The target was a DinB-like domain-containing protein from Nonlabens. Its binding site combined a largely hydrophobic stretch of helix and loop with a neighbouring helical surface bearing basic side chains. The binder was a 93-residue minibinder with four helices and a C-terminal tail. All structures and outcomes described here were computed, and none was measured in an assay.

Target sequence: MIERLKNQLNEIESFIHKGDIHKEKISQKGTYWHIDHSLKVLEGIPEVLKNSNPQDYKPKFSFIKFMIMNTGYMPRGKGRAPKQVIPEGELSKKELLLKFEKVKTNIESLKTLEKDKTFKHPLFGWLNLNDTVKFMGIHTHHHIKIIRDILK

Starting binder sequence: SLEDAEEFIEIIEKFAEENFPDEDDPEFLEEFKENLIEAAEELDKYKDDPEINEMIKLIIEQAKEGGKKGIEILIELVVELAEENSDDDFEFF

This is the structural model for those sequences.
């Protein structure tokens, strides 16, 4: 689980070095937007998990959770992300590299968390630690695919 | 039915492999297949739920008619409906 996130972060680092590239046919956002959005999510979810109360974990069956978690497919170009993970203003290579290094270090903290730490996803409901890390991988992969398509 | 469940799981497995084309790690593929078997067993707990059974049949029908694209369209519609009925912002768009 965490090893996949590390590999994804290494690929994100390589994308940072290619500059902010835009291809409106693929996405209305440039590559730096997708990178920063991914890094904000990877930074934010571990903090929510660390501060979570396991007693709040009240999962319900969700067909959308089942499909996304077992296919790894997320739709493109729908809705808006929470304000906390929306990139703001112009993003520099230097700023993204600093955020990348912070996130890469902080991902290791997931190894020390209790298995019943929890994260409430707006579509999936309550996730335990393992499902949350799986979602982090699926979400990051979704944006990596968009970045790859922009850079083709 | 058991036949429908088996067909559904095969469709999900094939679709997932196409979404993870960069995953050459045999340990990842083995873990994924084990998790999918557990997911199928979890679905069996809901075999009497007509809403879940209808969705399974719909996925099978879309896979037969449109292949990968049919399944993508169905997931997109389900996500759109969930977004319309939610007060929370969504993070994967």
């Amino acid at each position: 689980m965490i090893e996949r996130l590390k590999n994804q972060l290494n690929e994100i680092e390589s994308f940072i070095h290619k500059g902010d590239i835009h291809k409106e046919k693929i996405s209305q956002k440039g590559t730096y937007w997708h990178i920063d959005h991914s890094l904000k999510v990877l930074e934010g979810i571990p903090e929510v998990l660390k501060n979570s109360n396991p007693q709040d974990y009240k999962p319900k069956f969700s067909f959308i959770k089942f499909m996304i978690m077992n296919t790894g497919y997320m739709p493109r170009g729908k809705g808006r992300a929470p304000k906390q993970v929306i990139p703001e203003g112009e993003l520099s290579k230097k700023e993204l590299l600093l955020k990348f290094e912070k996130v890469k270090t902080n991902i290791e903290s997931l190894k020390t968390l209790e298995k019943d730490k929890t994260f409430k996803h707006p579509l999936f409901g309550w996730l335990n630690l393992n499902d949350t890390v799986k979602f982090m991988g699926i979400h990051t992969h979704h944006h990596i695919k968009i970045i790859r398509d922009i850079l083709k | 039915s058991l036949e429908d469940a088996e067909e559904f799981i095969e469709i999900i497995e094939k679709f997932a492999e196409e979404n993870f084309p960069d995953e050459d790690d045999p340990e990842f593929l083995e873990e994924f297949k084990e998790n999918l078997i557990e997911a199928a067993e979890e679905l069996d707990k809901y075999k009497d739920d007509p809403e879940i059974n209808e969705m399974i049949k719909l996925i099978i029908e879309q896979a037969k008619e449109g292949g990968k694209k049919g399944i993508e369209i169905l997931i997109e519609l389900v996500v759109e409906l969930a977004e319309e009925n939610s007060d929370d912002d969504f993070e994967f768009f």

In the starting model, the binder's helices surrounded the target segment from Phe61 to Pro75, while its tail reached target Leu123 and Phe135. Each candidate was made by mutating the running best, initially this design, and was compared with it.

## Candidate 1: I75M and F92Y

Together, I75M in helix 4 and F92Y in the tail were predicted to improve binding greatly. Met75 retained isoleucine's contacts with target Met67 and Tyr73 but not Pro75, while the aromatic ring at position 92 moved from target Phe135 to Leu123. Elsewhere, binder Glu83 gained a hydrogen bond to the backbone of target Arg80, although other polar contacts were lost. Flexible methionine may have suited the hydrophobic surface, and tyrosine's hydroxyl may have repositioned the tail, but their contributions could not be separated. Both were carried forward.

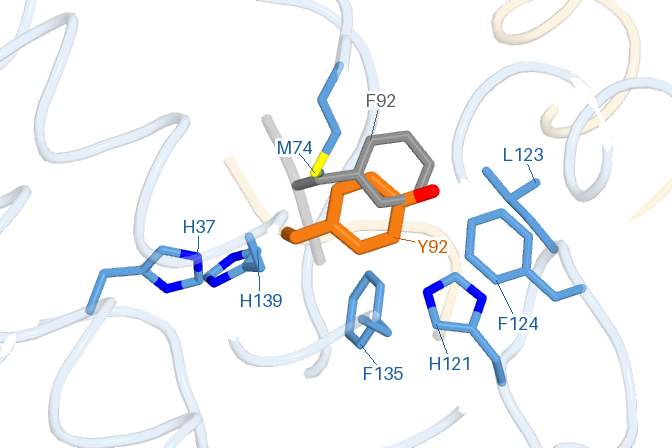
F92Y near target Leu123, Phe124 and Phe135, with the old side chain in gray, the new one in orange and target residues in blue. Each close-up shows one of several predicted models, with close polar atoms joined by dashes; some don't hold up in repeat predictions, and the text doesn't count them.

## Candidate 2: Y46W

The helix 2 mutation Y46W gave a poorer predicted binder. Tryptophan lay against target Phe61 just as tyrosine had, so the larger ring found no additional partner. Its bulk may have been awkward here, though the contacts did not establish a cause. Tyr46 was retained.

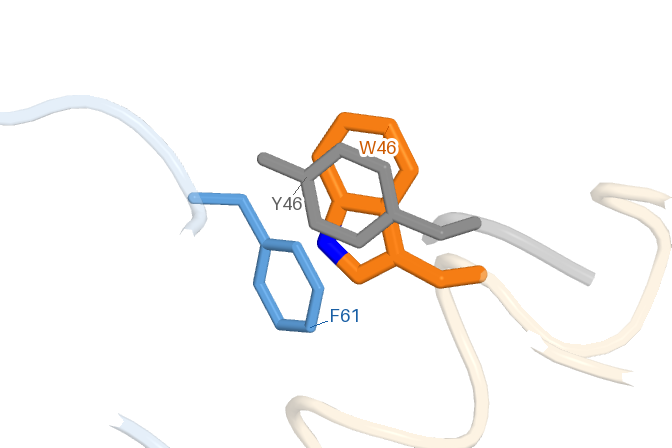
Y46W beside target Phe61.

## Candidate 3: E91D

In the tail, E91D was predicted to be tolerated. Glu91 had formed a backbone-to-backbone hydrogen bond with target Arg80, whereas the shorter Asp91 only grazed that residue. With the negative charge preserved, this bond appeared dispensable. The running best was unchanged.

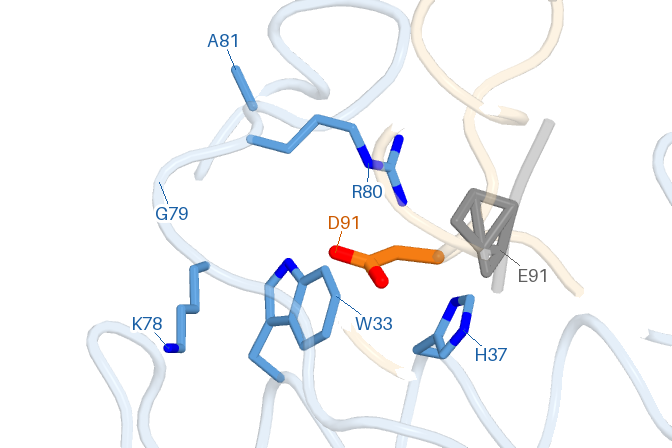
E91D near target Gly79, Arg80 and Ala81.

## Candidate 4: E23D and P26E

Combining E23D, in the loop after helix 1, with P26E in helix 2 left predicted binding essentially unchanged. Asp23 lost glutamate's contact with target Arg148, and neither residue at position 26 engaged the target consistently. Binder Asp25 gained a hydrogen bond to target His141, while binder Asp24 approached the similarly charged target Glu11. These effects may have cancelled, and neither mutation was kept.

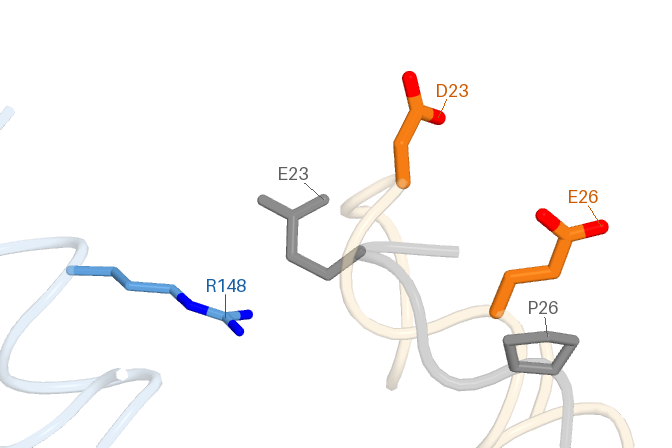
E23D and P26E, shown with target Arg148.

## Candidate 5: E31F

E31F, in helix 2, was predicted to be neutral. Phenylalanine rested against target Met1, which glutamate had scarcely reached. A hydrophobic contact with a probably mobile chain end may have been worth little, and Glu31 remained.

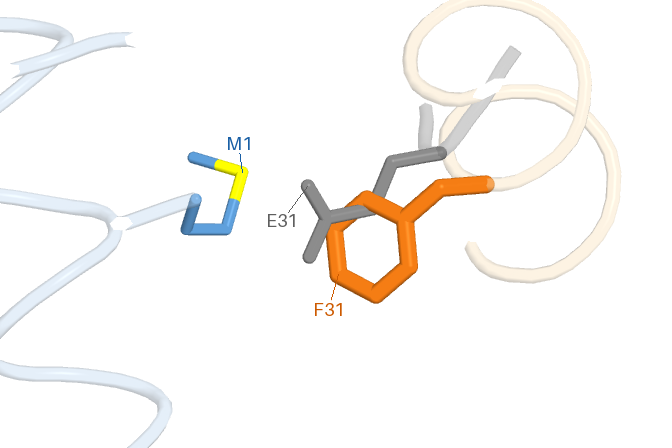
E31F beside target Met1.

## Candidate 6: F28W

The mutation F28W, also in helix 2, was predicted to be highly advantageous. Phenylalanine had contacted only target Arg4, but tryptophan also reached Gly137 and His141. Because glycine has no side chain, it probably left room for the broad indole ring to settle against the target helix. Nearby, binder Asn19 gained a backbone hydrogen bond to target Lys145, binder Pro21 met the same lysine, and binder Glu31 formed a salt bridge with target Arg4. This candidate became the running best.

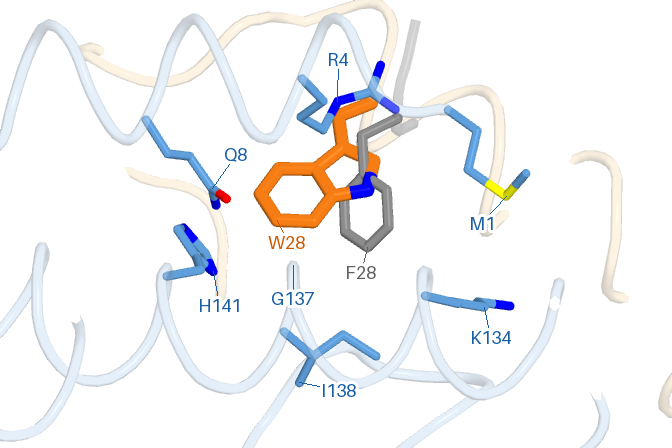
F28W among target Arg4, Gly137, Ile138 and His141.

## Candidate 7: N35Q and E72L

Pairing N35Q in helix 2 with E72L in helix 4 was predicted to impair binding severely. Asn35 had lightly touched target Asn70 and Lys134, and Glu72 had lain against target Tyr73. The mutant could not be placed reliably on the target, so neither the longer amide nor the lost charge could be singled out. Both mutations were discarded.

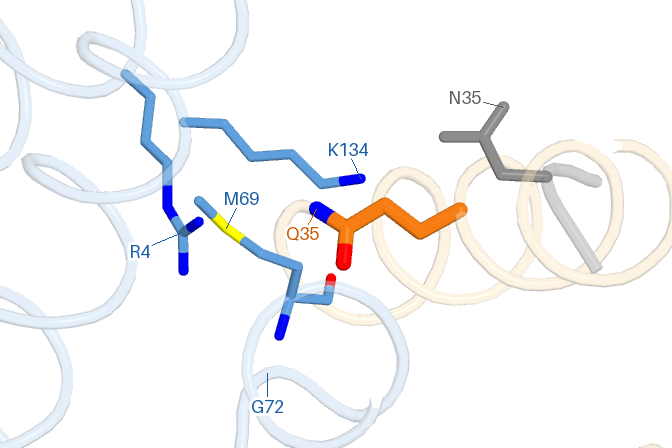
N35Q near target Met69, Gly72 and Lys134.

## Candidate 8: D88A and E91S

The tail mutations D88A and E91S produced a much poorer predicted binder. Position 88 had no persistent target contact in either form. Glu91 had only brushed target Pro82, His121 and Pro122, whereas Ser91 contacted target Arg80 and hydrogen-bonded to the backbone of Ala81. However, the binder lost contacts with target Lys145 and Arg148. Removing two negative charges may have weakened attraction to the basic site, consistent with the earlier tolerance of Asp91. Neither mutation was retained.

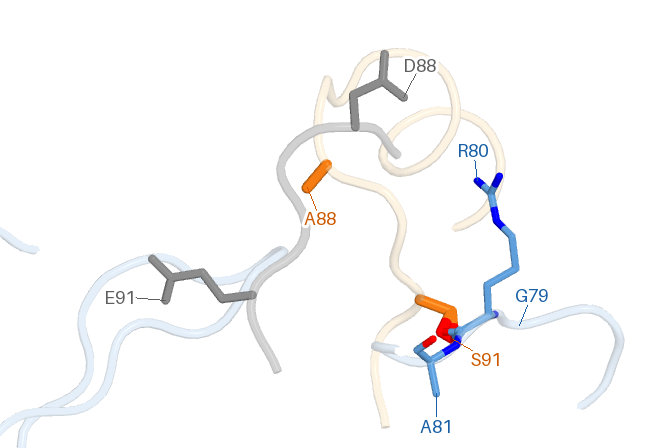
E91S and D88A with target Gly79, Arg80 and Ala81, the old binder overlaid on the new pose.

## Candidate 9: E23D and V78L

Predicted binding was impaired when the loop mutation E23D accompanied V78L in helix 4. Asp23 again lost contact with target Arg148, while Leu78 added target Phe63 to valine's existing partner, Ile64. Contacts with target Lys145, His141 and Phe119 were lost elsewhere. The earlier tolerance of E23D cast suspicion on leucine's extra bulk, but that mutation was not isolated. The pair was set aside.

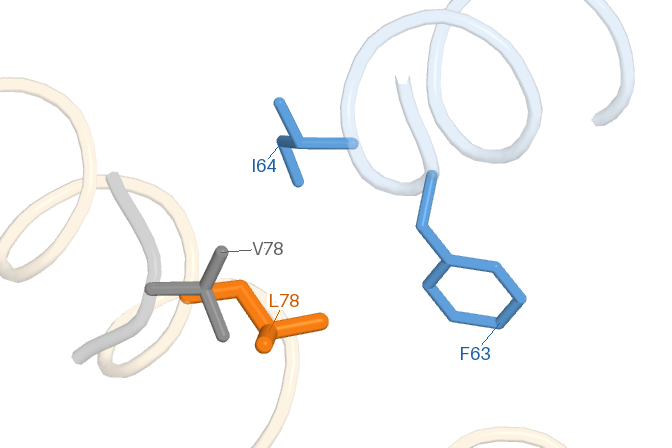
V78L beside target Phe63 and Ile64.

## Candidate 10: V79L

One position further along helix 4, V79L was predicted to be tolerated. Leucine kept valine's contact with target Ile64 and extended to Pro75, while binder contacts with target Arg148 and Phe119 disappeared. This position seemed to accept either aliphatic side chain, and Val79 stayed.

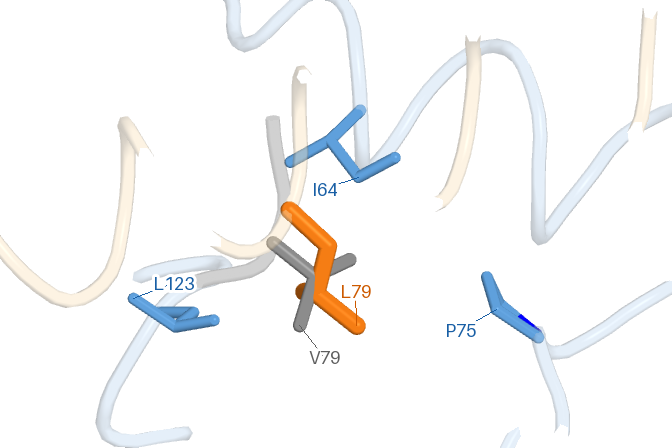
V79L near target Ile64, Pro75 and Leu123.

## Candidate 11: W28Y

W28Y, in helix 2, was predicted to be very damaging. Like the original phenylalanine, tyrosine touched target Arg4 without reaching Gly137 or His141, and neighbouring contacts with target Lys145 and Arg148 were lost. The comparison suggested that a single six-membered ring, with or without a hydroxyl, could not span this surface. Trp28 was retained.

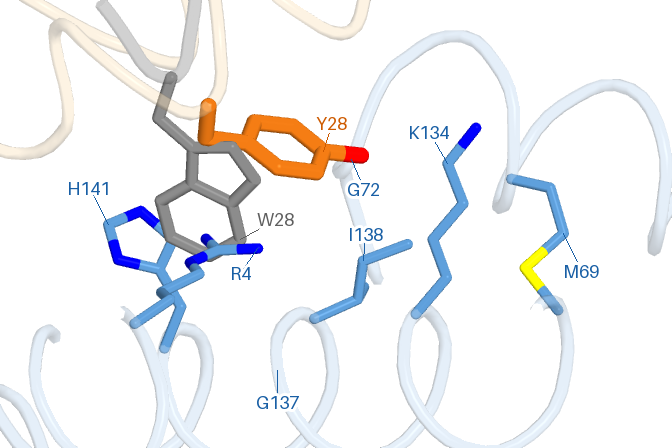
W28Y among target Arg4, Gly137, Ile138 and His141.

## Candidate 12: A39S and N85E

With A39S in helix 2 and N85E in helix 4, the candidate was a poorer predicted binder. Ser39 preserved alanine's contact with target Phe66 and added a hydrogen bond to Asn70, while position 85 remained without a stable partner. Interactions with target His141, Lys145 and Arg148 were lost. The new bond may not have repaid the cost of placing a hydroxyl beside a hydrophobic ring, although either mutation could have been responsible. Neither was adopted.

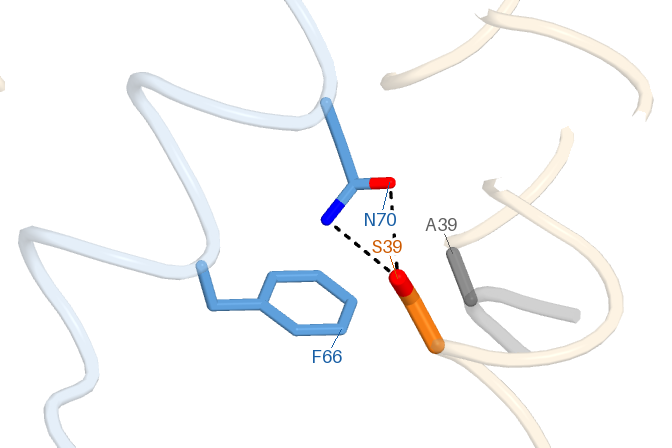
A39S beside target Phe66 and Asn70.

## Candidate 13: E27D and F32Y

The helix 2 pair E27D and F32Y was predicted to impair binding sharply. Asp27 lost glutamate's marginal contact with target Arg4. Phe32 had nestled among target Asn70, Thr71, Gly72, Lys134 and Ile138, but Tyr32 merely skimmed Asn70. This enclosed position plausibly lacked room for a hydroxyl, though a contribution from E27D could not be excluded. The running best stood.

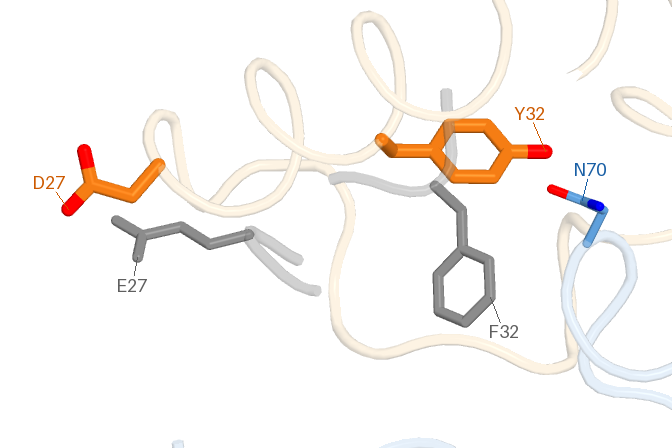
F32Y and E27D with target Asn70, the old binder overlaid on the new pose.

## Candidate 14: D87N

In the tail, D87N was predicted to be strongly damaging. Neither side chain made a lasting target contact, and the loss of binder Glu23's contact with target Arg148 explained little, having also occurred in tolerated candidates. Long-range attraction or the tail's conformation may have depended on the negative charge. Asp87 was kept.

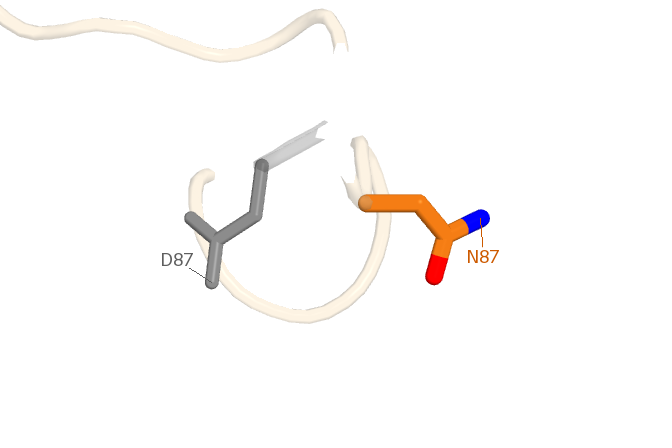
D87N, with the old binder overlaid on the new pose and no target residue close enough to be drawn.

## Candidate 15: E83M

A much poorer predicted binder resulted from E83M in helix 4. Glutamate had touched target Gly79 and hydrogen-bonded to the backbone of Arg80. Methionine still contacted both but lost the bond, and distant contacts with target Lys145 and Arg148 also vanished. A carboxylate probably suited this basic loop better than a nonpolar chain, and Glu83 remained.

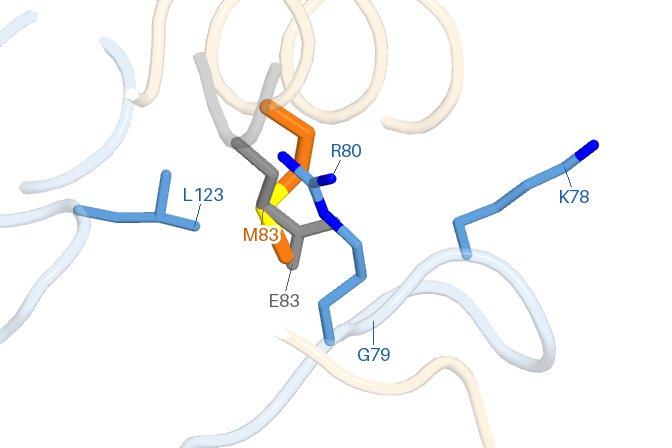
E83M near target Lys78, Gly79 and Arg80.

## Candidate 16: F8W and Y46W

F8W in helix 1, together with Y46W in helix 2, was predicted to be severely damaging. Phe8 had fitted against target Phe63, Phe66 and Met67, and Tyr46 against target Phe61, but the mutant yielded no dependable binding arrangement. Crowding was plausible, although Y46W had already been unfavorable alone and the effect of F8W was not isolated. Both were discarded.

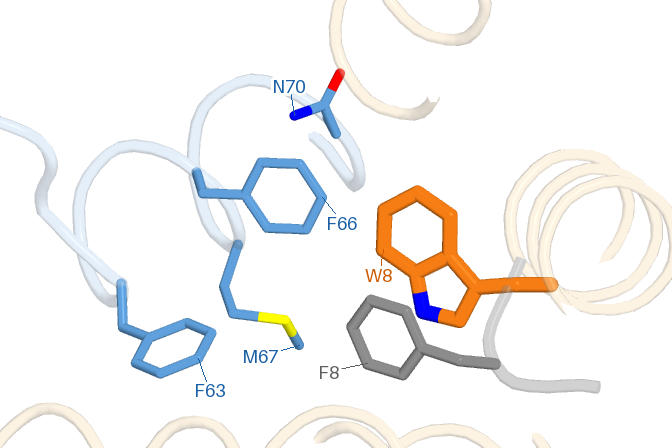
F8W near target Phe63, Phe66, Met67 and Asn70.

## The resulting design and the target's preferences

The best design overall was candidate 6, carrying F28W, I75M and F92Y. It was a far better predicted binder than the starting design, and its interface was modelled with confidence.

Final binder sequence: SLEDAEEFIEIIEKFAEENFPDEDDPEWLEEFKENLIEAAEELDKYKDDPEINEMIKLIIEQAKEGGKKGIEILMELVVELAEENSDDDFEYF

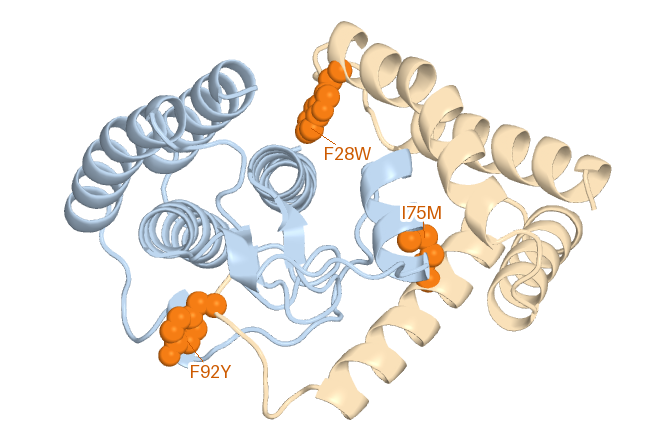
The final complex, with the target in pale blue, the binder in pale orange and the mutated side chains as orange spheres.

The predictions favored a hydrophobic interface in which binder Phe8, Ile12, Tyr46, Met75, Val78 and Val79 covered the target surface from Phe61 to Tyr73, while binder Phe90 and Phe93 anchored the tail near target Leu123 and Phe135. Tyr92 was favored alongside Met75, although it held no steady contact in the final model. The clearest preference was for tryptophan at binder position 28, spanning target Arg4, Gly137 and His141, with Phe32 seated nearby against target Ile138. Acidic residues were favored at position 83, beside the target's basic loop, and at position 87, despite its lack of direct contact.

The predictions argued against a smaller ring at position 28, tryptophan at position 46 and neutralizing the tail's acids. Less certainly, because the mutations were paired, they disfavored extra bulk at positions 8 and 78 and hydroxyl groups at positions 32 and 39. Additional contacts alone did not ensure better predicted binding, particularly when those around target His141 and Lys145 were sacrificed.